# A minibinder on the surface of FabZ

The binder covers a surface of Shewanella sp. FabZ, a 3-hydroxyacyl-[acyl-carrier-protein] dehydratase, where loops and helices present nonpolar side chains beside an exposed strand edge. The 66-residue minibinder meets this surface with its second and third helices and the loop between them.

Target sequence: MSNQMNTMDITEILKYLPHRYPFLLIDRVLDYTPGESLHAIKNVTINEPFFQGHFPVQPVMPGVLILEAMAQATGLLAFKTMSDDVPPPGVLYYFAGIDNARFRRVVEPGDQIHFDVKMIKERRGIGVFYGEAKVDGEVVCSAEIMCARREINQ

Starting binder: GAEEEMMKVAKEMKKVFEKQGGKLSIEEMYDFTQKFDEIVMKAGDFKNSKALALFFNTLYEAIANQ

Structure prediction before any mutation:
Amino acid sequence: MSNQMNTMDITEILKYLPHRYPFLLIDRVLDYTPGESLHAIKNVTINEPFFQGHFPVQPVMPGVLILEAMAQATGLLAFKTMSDDVPPPGVLYYFAGIDNARFRRVVEPGDQIHFDVKMIKERRGIGVFYGEAKVDGEVVCSAEIMCARREINQ
Amino acid sequence: GAEEEMMKVAKEMKKVFEKQGGKLSIEEMYDFTQKFDEIVMKAGDFKNSKALALFFNTLYEAIANQ
């Protein structure tokens, strides 16, 4: 029953997300169900550029960058819900909002973050998603994320 | 409080972003992120935070314009 999963390696992720180093923060999608949910990961290493000066005594991944990674995961779910194909030119998603953000535990080098995002509702290109970031099965961050779809006409 | 401090950082970042034609350097993005996160991690929970929304939207646009 679990032998077939909808995965995305980095090569496929790069087709959907415009983000690049150092702000592409999703390494792999482990599974997704269009219109429903997506499970992605980021491996956090000591070599992440965001550890410079944050903090001198203890490296901690900034909470807002955990939210950025979570938003990238919601973007992947949104694209895969619209189509299993690479989005056509002229389709953009805008970050429309974030609410109920909670930061429960710090994330450190050596952690693997698991992002579990789900679509709560979508109407006319506006999606509301709920996301959790987990390390070792425990929620470290959660939020509601809103994305708006726009088509650019000539 | 925390929201007021967060809004000060978010507005400063937005001003630099606009002054530079809708762009921030990678170093600027990390510097603002560090300042903002020092406040965020103390408070922990945010409901209806306009400062968080402004900061995150500005950061998202700066990343997209990179």
């Amino acid at each position: 029953m679990s032998n077939q999963m909808n995965t995305m390696d980095i090569t496929e992720i790069l087709k959907y997300l415009p983000h690049r180093y150092p702000f592409l923060l999703i390494d792999r999608v482990l599974d997704y169900t269009p219109g429903e949910s997506l499970h992605a990961i980021k491996n956090v290493t000591i070599n992440e550029p965001f550890f410079q000066g944050h903090f001198p005594v203890q490296p901690v991944m900034p909470g807002v960058l955990i939210l950025e990674a979570m938003a990238q995961a919601t973007g992947l779910l949104a694209f895969k819900t619209m189509s299993d194909d690479v989005p056509p030119p002229g389709v953009l998603y805008y970050f429309a909002g974030i609410d109920n953000a909670r930061f429960r535990r710090v994330v450190e080098p050596g952690d693997q973050i698991h992002f579990d995002v789900k679509m709560i509702k979508e109407r006319r290109g506006i999606g509301v998603f709920y996301g959790e970031a987990k390390v070792d099965g425990e929620v470290v961050c959660s939020a509601e994320i809103m994305c708006a779809r726009r088509e650019i006409n000539q | 409080g925390a929201e007021e401090e967060m809004m000060k950082v978010a507005k400063e970042m937005k001003k630099v972003f606009e002054k530079q034609g809708g762009k921030l350097s990678i170093e600027e993005m990390y510097d603002f992120t560090q300042k903002f996160d020092e406040i965020v991690m103390k408070a922990g929970d945010f409901k209806n935070s306009k400062a968080l929304a402004l900061f995150f939207n500005t950061l998202y646009e700066a990343i997209a314009n990179q």

All structures and effects on binding described here are computed, not measured. Each mutant is built from the running best, initially the starting binder, and compared with it. Substitutions and numbered positions always refer to the binder.

## 1. Position 30

The binder with Y to L at position 30 is predicted to match the running best. From helix 2, leucine still covers target F23, P49 and F50, though it gives up P22. A smaller nonpolar side chain apparently suffices on this ring-rich patch. The starting binder stays.

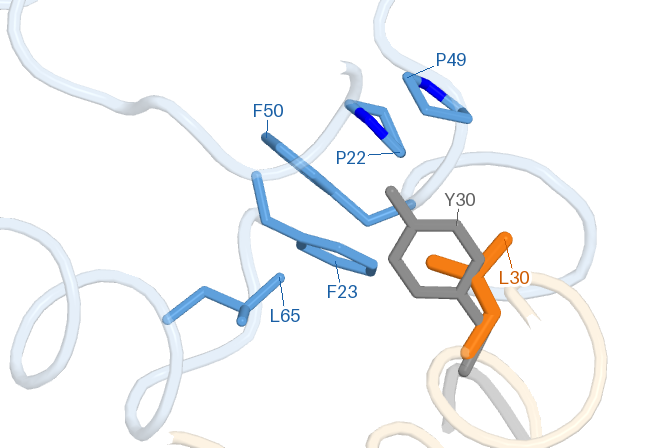
Y to L at position 30, with the old side chain gray, the new one orange, and target P22, F23, P49 and F50 blue. Here and below, any dashes link polar atoms that lie close in one sampled model; only those that persist from model to model count as bonds in the text.

## 2. Positions 33, 34 and 46

With T to I at position 33, Q to Y at 34 and F to I at 46, the prediction is far better binding. This mutant becomes the running best.

In helix 2, I33 keeps target P62 and L65 and trades V64 for F23, removing a hydroxyl from nonpolar surroundings. Where glutamine met only target H54, Y34 also reaches G53 and P62 and hydrogen-bonds to the backbone of F50 and G53. In the binder's loop, I46 loses packing against target A101 and F103 but preserves backbone pairing with N100 and A101. The helix changes plausibly help, although no substitution is isolated.

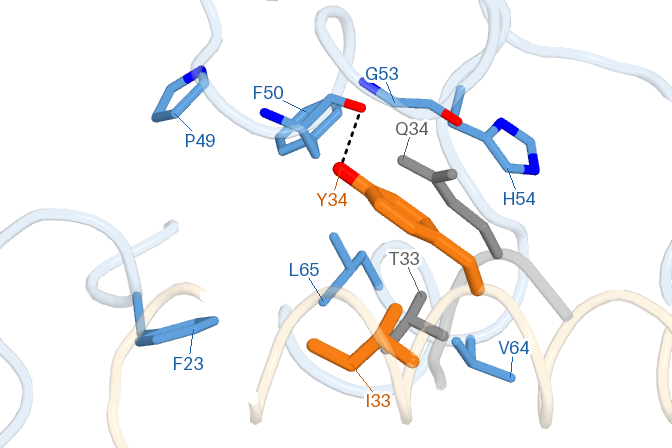
Q to Y at position 34 and T to I at 33, with target F23, F50, G53, H54 and L65.

## 3. Positions 33, 40 and 60

After I to V at position 33, V to Y at 40 and Y to L at 60, the modelled grip is about as tight as before. V33 lets go of target F23, while Y40 adds target L67. In helix 3, L60 exchanges target P18 for Y94. Gains and losses may cancel, and none of these substitutions is kept.

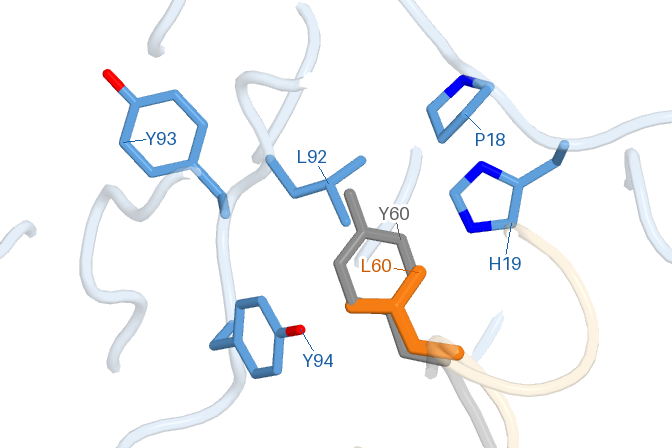
Y to L at position 60, with target P18, H19, L92 and Y94.

## 4. Position 44

Changing G to K at position 44 would probably leave binding unchanged. This loop residue hydrogen-bonds to target F103 backbone to backbone, which lysine can also do. Its side chain finds no partner, and glycine stays.

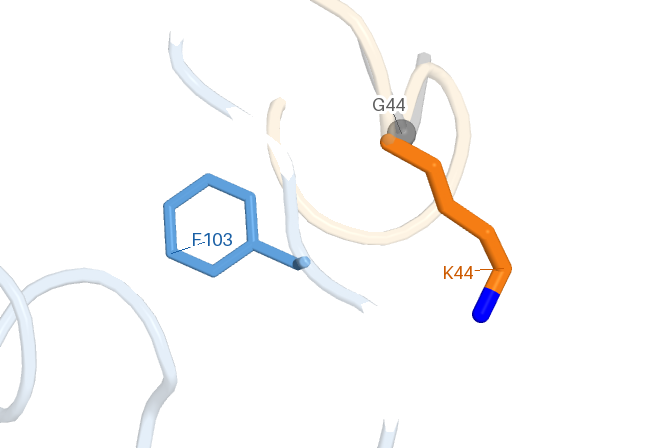
G to K at position 44, beside target F103.

## 5. Positions 30, 34 and 36

The binder with Y to L at position 30, Y to H at 34 and F to I at 36 is expected to match the running best. L30 loses target P22, and I36 still meets target V64. H34 retains target H54 and the bond to the F50 backbone but releases G53 and P62. New hydrogen bonds elsewhere, including binder N48 to target I98, may compensate. The running best stands.

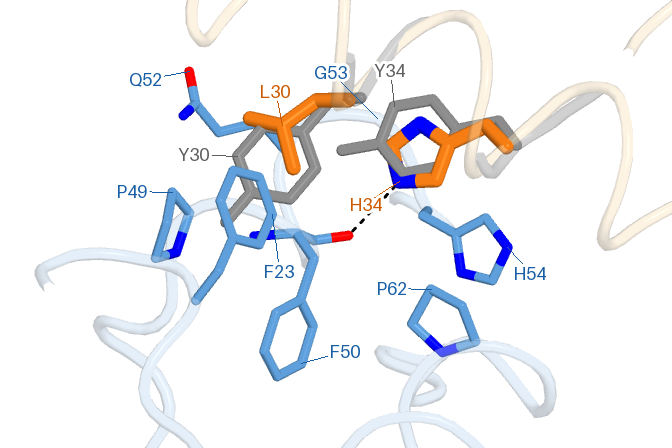
Y to H at position 34 and Y to L at 30, with target F23, P49, F50 and H54.

## 6. Positions 49, 57 and 63

With S to L at position 49, N to M at 57 and I to W at 63, predicted binding is worse. L49 gains backbone pairing with target I98, and W63 spreads onto target R20 and Y21. M57 keeps target Y94 but loses F95, including the hydrogen bond to its backbone. That loss may outweigh the added surface, though the causes cannot be separated. The mutant is dropped.

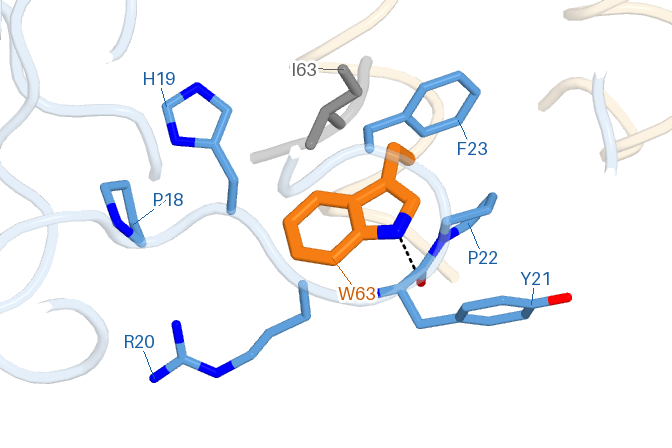
I to W at position 63, with target H19, R20, Y21 and F23.

## 7. Positions 33, 36 and 52

After I to L at position 33, F to L at 36 and L to V at 52, the computed grip is slightly tighter, and all three are carried forward. L33 trades target F23 for V64 while holding P62 and L65. L36 maintains the contact with target V64, and V52 in helix 3 touches target F95 as well as I98. The chemistry stays nonpolar, suggesting a refinement of shape.

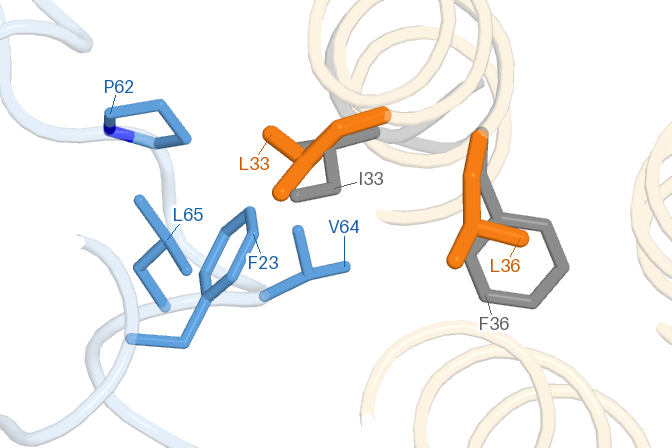
I to L at position 33 and F to L at 36, with target F23, P62, V64 and L65.

## 8. Position 33

Changing L to I at position 33 would probably compromise binding. Isoleucine regains target F23 but leaves P62 and V64, and binder V52 loses target F95. This isolated reversal suggests that leucine, which branches farther from the backbone, fits the patch better than its isomer. Leucine stays.

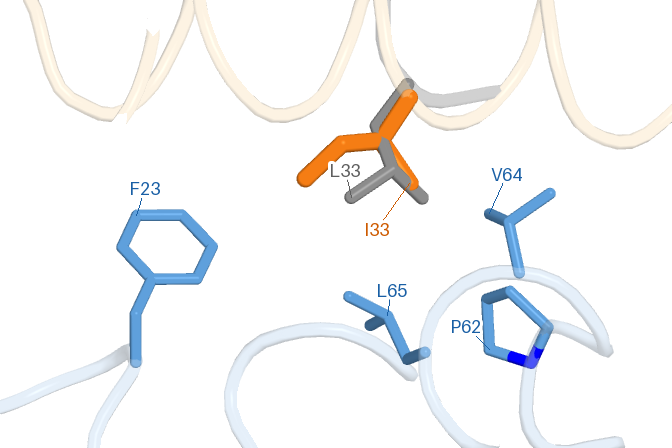
L to I at position 33, with target F23, P62, V64 and L65.

## 9. Position 60

The binder with Y to I at position 60 is predicted to equal the running best. Isoleucine keeps target H19 but gives up the contact and hydrogen bond with E68. That bond seems to contribute little overall, perhaps because water can replace it. The substitution is not adopted.

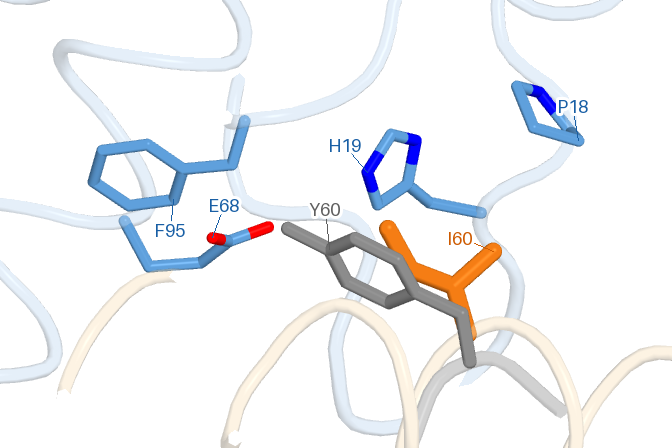
Y to I at position 60, with target P18, H19, E68 and F95.

## 10. Positions 36, 45 and 63

With L to D at position 36, D to Y at 45 and I to D at 63, expected binding is far worse, and the mutant is discarded. It cannot be placed reliably on the target, so its contacts are unknown. Previously, L36 and I63 met target V64 and F23, respectively, and D45 formed a salt bridge with target R102. Putting charges against nonpolar surface while removing an ion pair is a plausible cause.

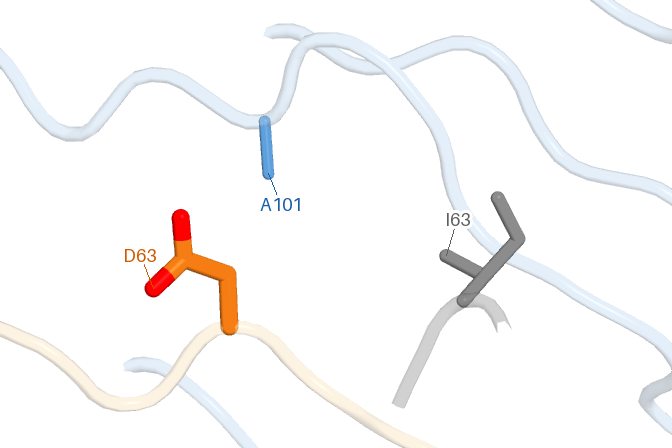
I to D at position 63, with the old binder laid onto the new pose and target A101 drawn.

## 11. Position 60

After Y to L at position 60, the modelled grip is slightly tighter, making this the running best. Leucine abandons target E68 and rests against P18 and H19. Isoleucine reached only H19, so the proline contact may explain the small advantage.

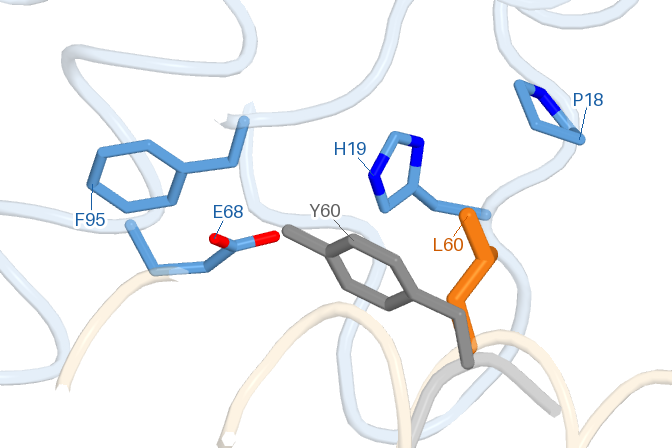
Y to L at position 60, with target P18, H19, E68 and F95.

## 12. Position 37

Changing D to F at position 37 would probably compromise binding severely. The helix 2 aspartate hydrogen-bonds to target H54 and the backbone of G63 and V64, at the start of a target helix where free amide groups suit a carboxylate. Phenylalanine touches target H54, P62 and V64 but cannot supply those bonds, the likely reason for the loss. Binder Y34 also loses target G53. Aspartate stays.

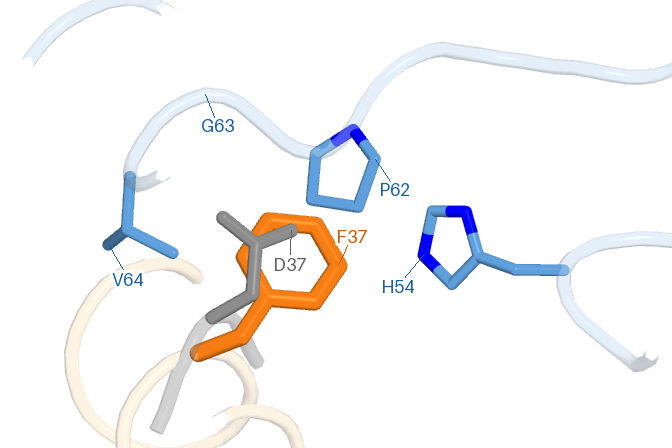
D to F at position 37, with target H54, P62, G63 and V64.

## 13. Positions 34, 49 and 57

The binder with Y to L at position 34, S to A at 49 and N to F at 57 is predicted to underperform the running best and is set aside. A49 preserves serine's contacts with target I98. L34 keeps only target H54, and F57 only target Y94. Both forfeit hydrogen bonds to the target backbone, and either loss could be responsible.

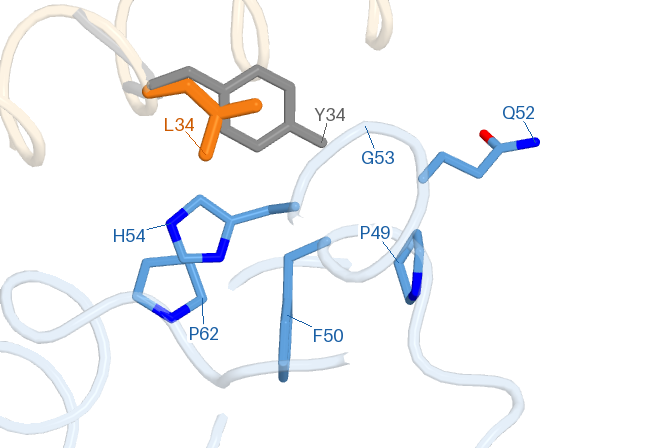
Y to L at position 34, with target F50, G53 and H54.

## 14. Positions 30, 43 and 46

With Y to L at position 30, A to D at 43 and I to Y at 46, computed binding is worse. L30 again loses target P22, while position 43 has no lasting target contact before or after. Y46 loses target I98 and the backbone bond to A101, and binder D45 loses its salt bridge. Since L30 was tolerated earlier, a disturbed loop is the likelier cause. Nothing is kept.

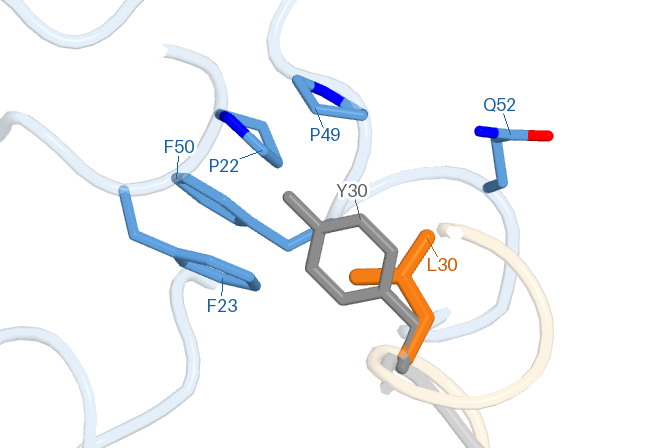
Y to L at position 30, with target P22, F23, P49 and F50.

## 15. Positions 49, 53 and 57

After S to H at position 49, A to M at 53 and N to W at 57, the predicted grip is looser. H49 moves to target G97 and M146, M53 trades target F95 for Y94, and W57 extends to target L92 and R150. These contacts apparently fail to repay the lost hydrogen bonds to the backbone of target I98 and F95. The running best stands.

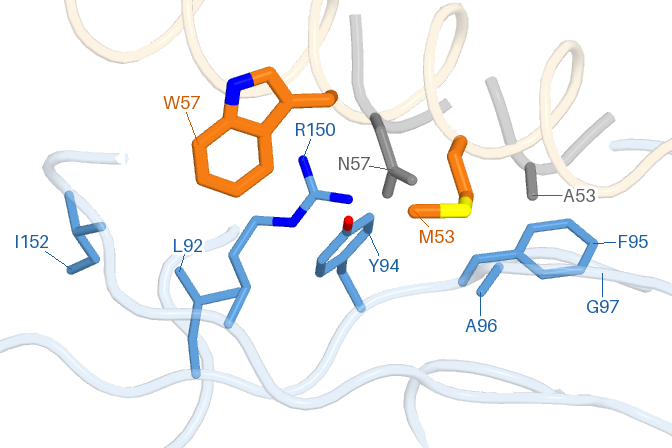
A to M at position 53 and N to W at 57, with target L92, Y94, F95, A96 and R150.

## 16. Positions 30, 36 and 56

Changing Y to F at position 30, L to M at 36 and F to L at 56 would probably weaken binding greatly. F30 keeps tyrosine's partners, but M36 only grazes target V64. In helix 3, F56 spanned target V64, L65, E68 and F95, whereas leucine reaches just F95. Losing that ring is a likely but unisolated cause. The mutant is dropped.

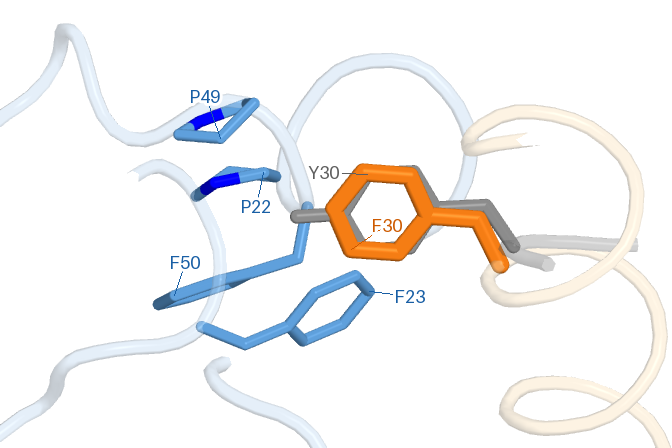
Y to F at position 30, with target P22, F23, P49 and F50.

## 17. Position 40

The binder with V to Y at position 40 is expected to underperform the running best. Tyrosine adds target L67 and A101 to valine's partners, V64 and F103. However, binder D45 loses its salt bridge, and I46 loses target I98 and its bond to N100. The ring may displace the loop, a cost perhaps absent or offset in mutant 3. Valine stays.

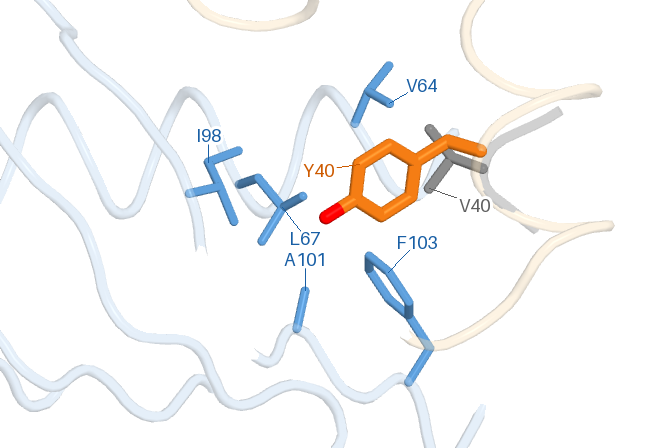
V to Y at position 40, with target V64, L67, A101 and F103.

## 18. Position 37

With D to I at position 37, modelled binding is worse. Isoleucine lies against target H54 and P62 without any of aspartate's hydrogen bonds. As with phenylalanine, nonpolar contact seems a poor replacement for that network, and aspartate is retained.

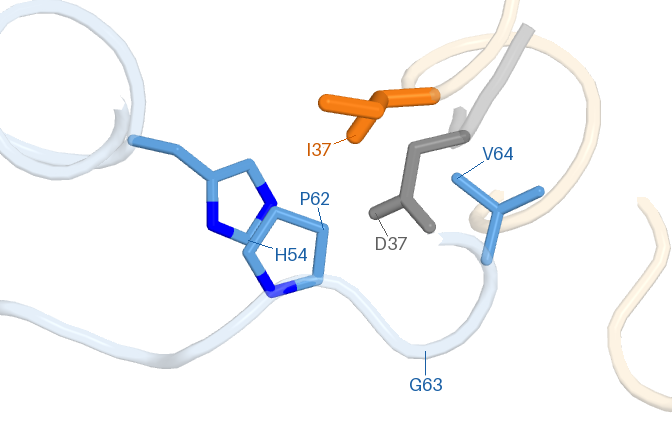
D to I at position 37, with target H54, P62, G63 and V64.

## 19. Positions 30, 44 and 48

After Y to M at position 30, G to W at 44 and N to Y at 48, the computed grip is far looser. M30 keeps the same partners, and W44 gains contact with target F103, R104 and R105. Y48 loses the backbone hydrogen bond to target D99, and binder L33 slips off target P62 and V64. Bulk in the loop may shift the binder, but the contacts do not fully explain so large a loss. The mutant is not kept.

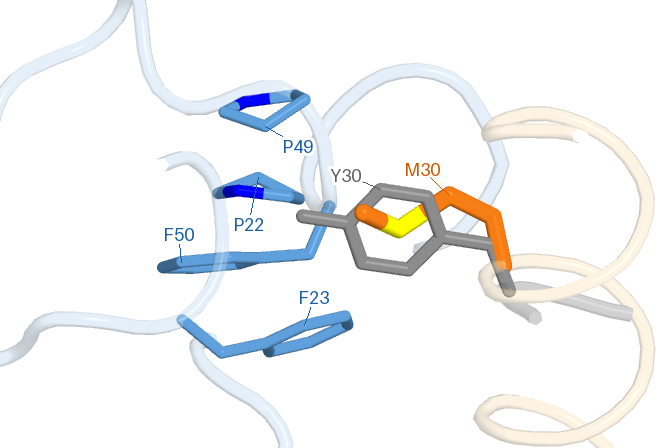
Y to M at position 30, with target P22, F23, P49 and F50.

## What the predictions favor

The overall best is mutant 11, which has a confidently modelled interface and is predicted to bind far better than the start. It carries L33, Y34, L36, I46, V52 and L60 in place of the starting residues.

Final binder: GAEEEMMKVAKEMKKVFEKQGGKLSIEEMYDFLYKLDEIVMKAGDIKNSKAVALFFNTLLEAIANQ

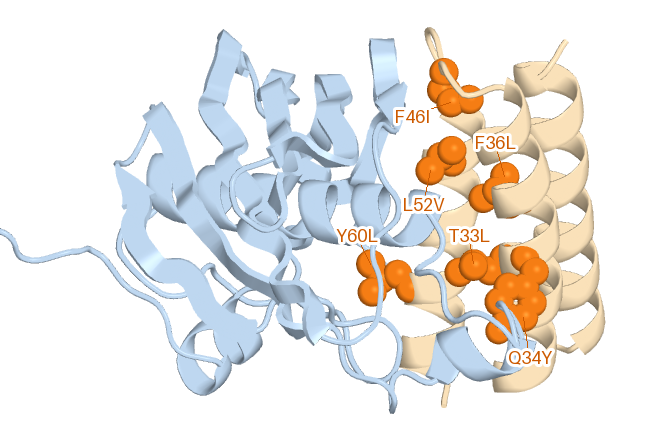
The final complex, with the target pale blue, the binder pale orange and side chains that differ from the start as orange spheres.

The predictions favor polar groups that meet the target's exposed backbone. The clearest case is aspartate at position 37, facing target G63 and V64 as well as the H54 side chain. Combined substitutions also point to hydrogen-bonding side chains at positions 34 and 57, and to a loop that follows the target strand from I98 to A101 while binder D45 pairs with target R102.

Around these bonds, they favor well-fitted nonpolar side chains: leucine at positions 33 and 60, compact valine at 40, and probably an aromatic ring at 56 and hydrophobic residues at 36 and 63. Position 30 tolerates leucine, and 44 tolerates lysine.

They disfavor replacing the polar anchors with hydrocarbon and, less certainly, placing charges against nonpolar patches or crowding the loop. On this surface, a larger side chain often touches more of the target while lowering predicted binding.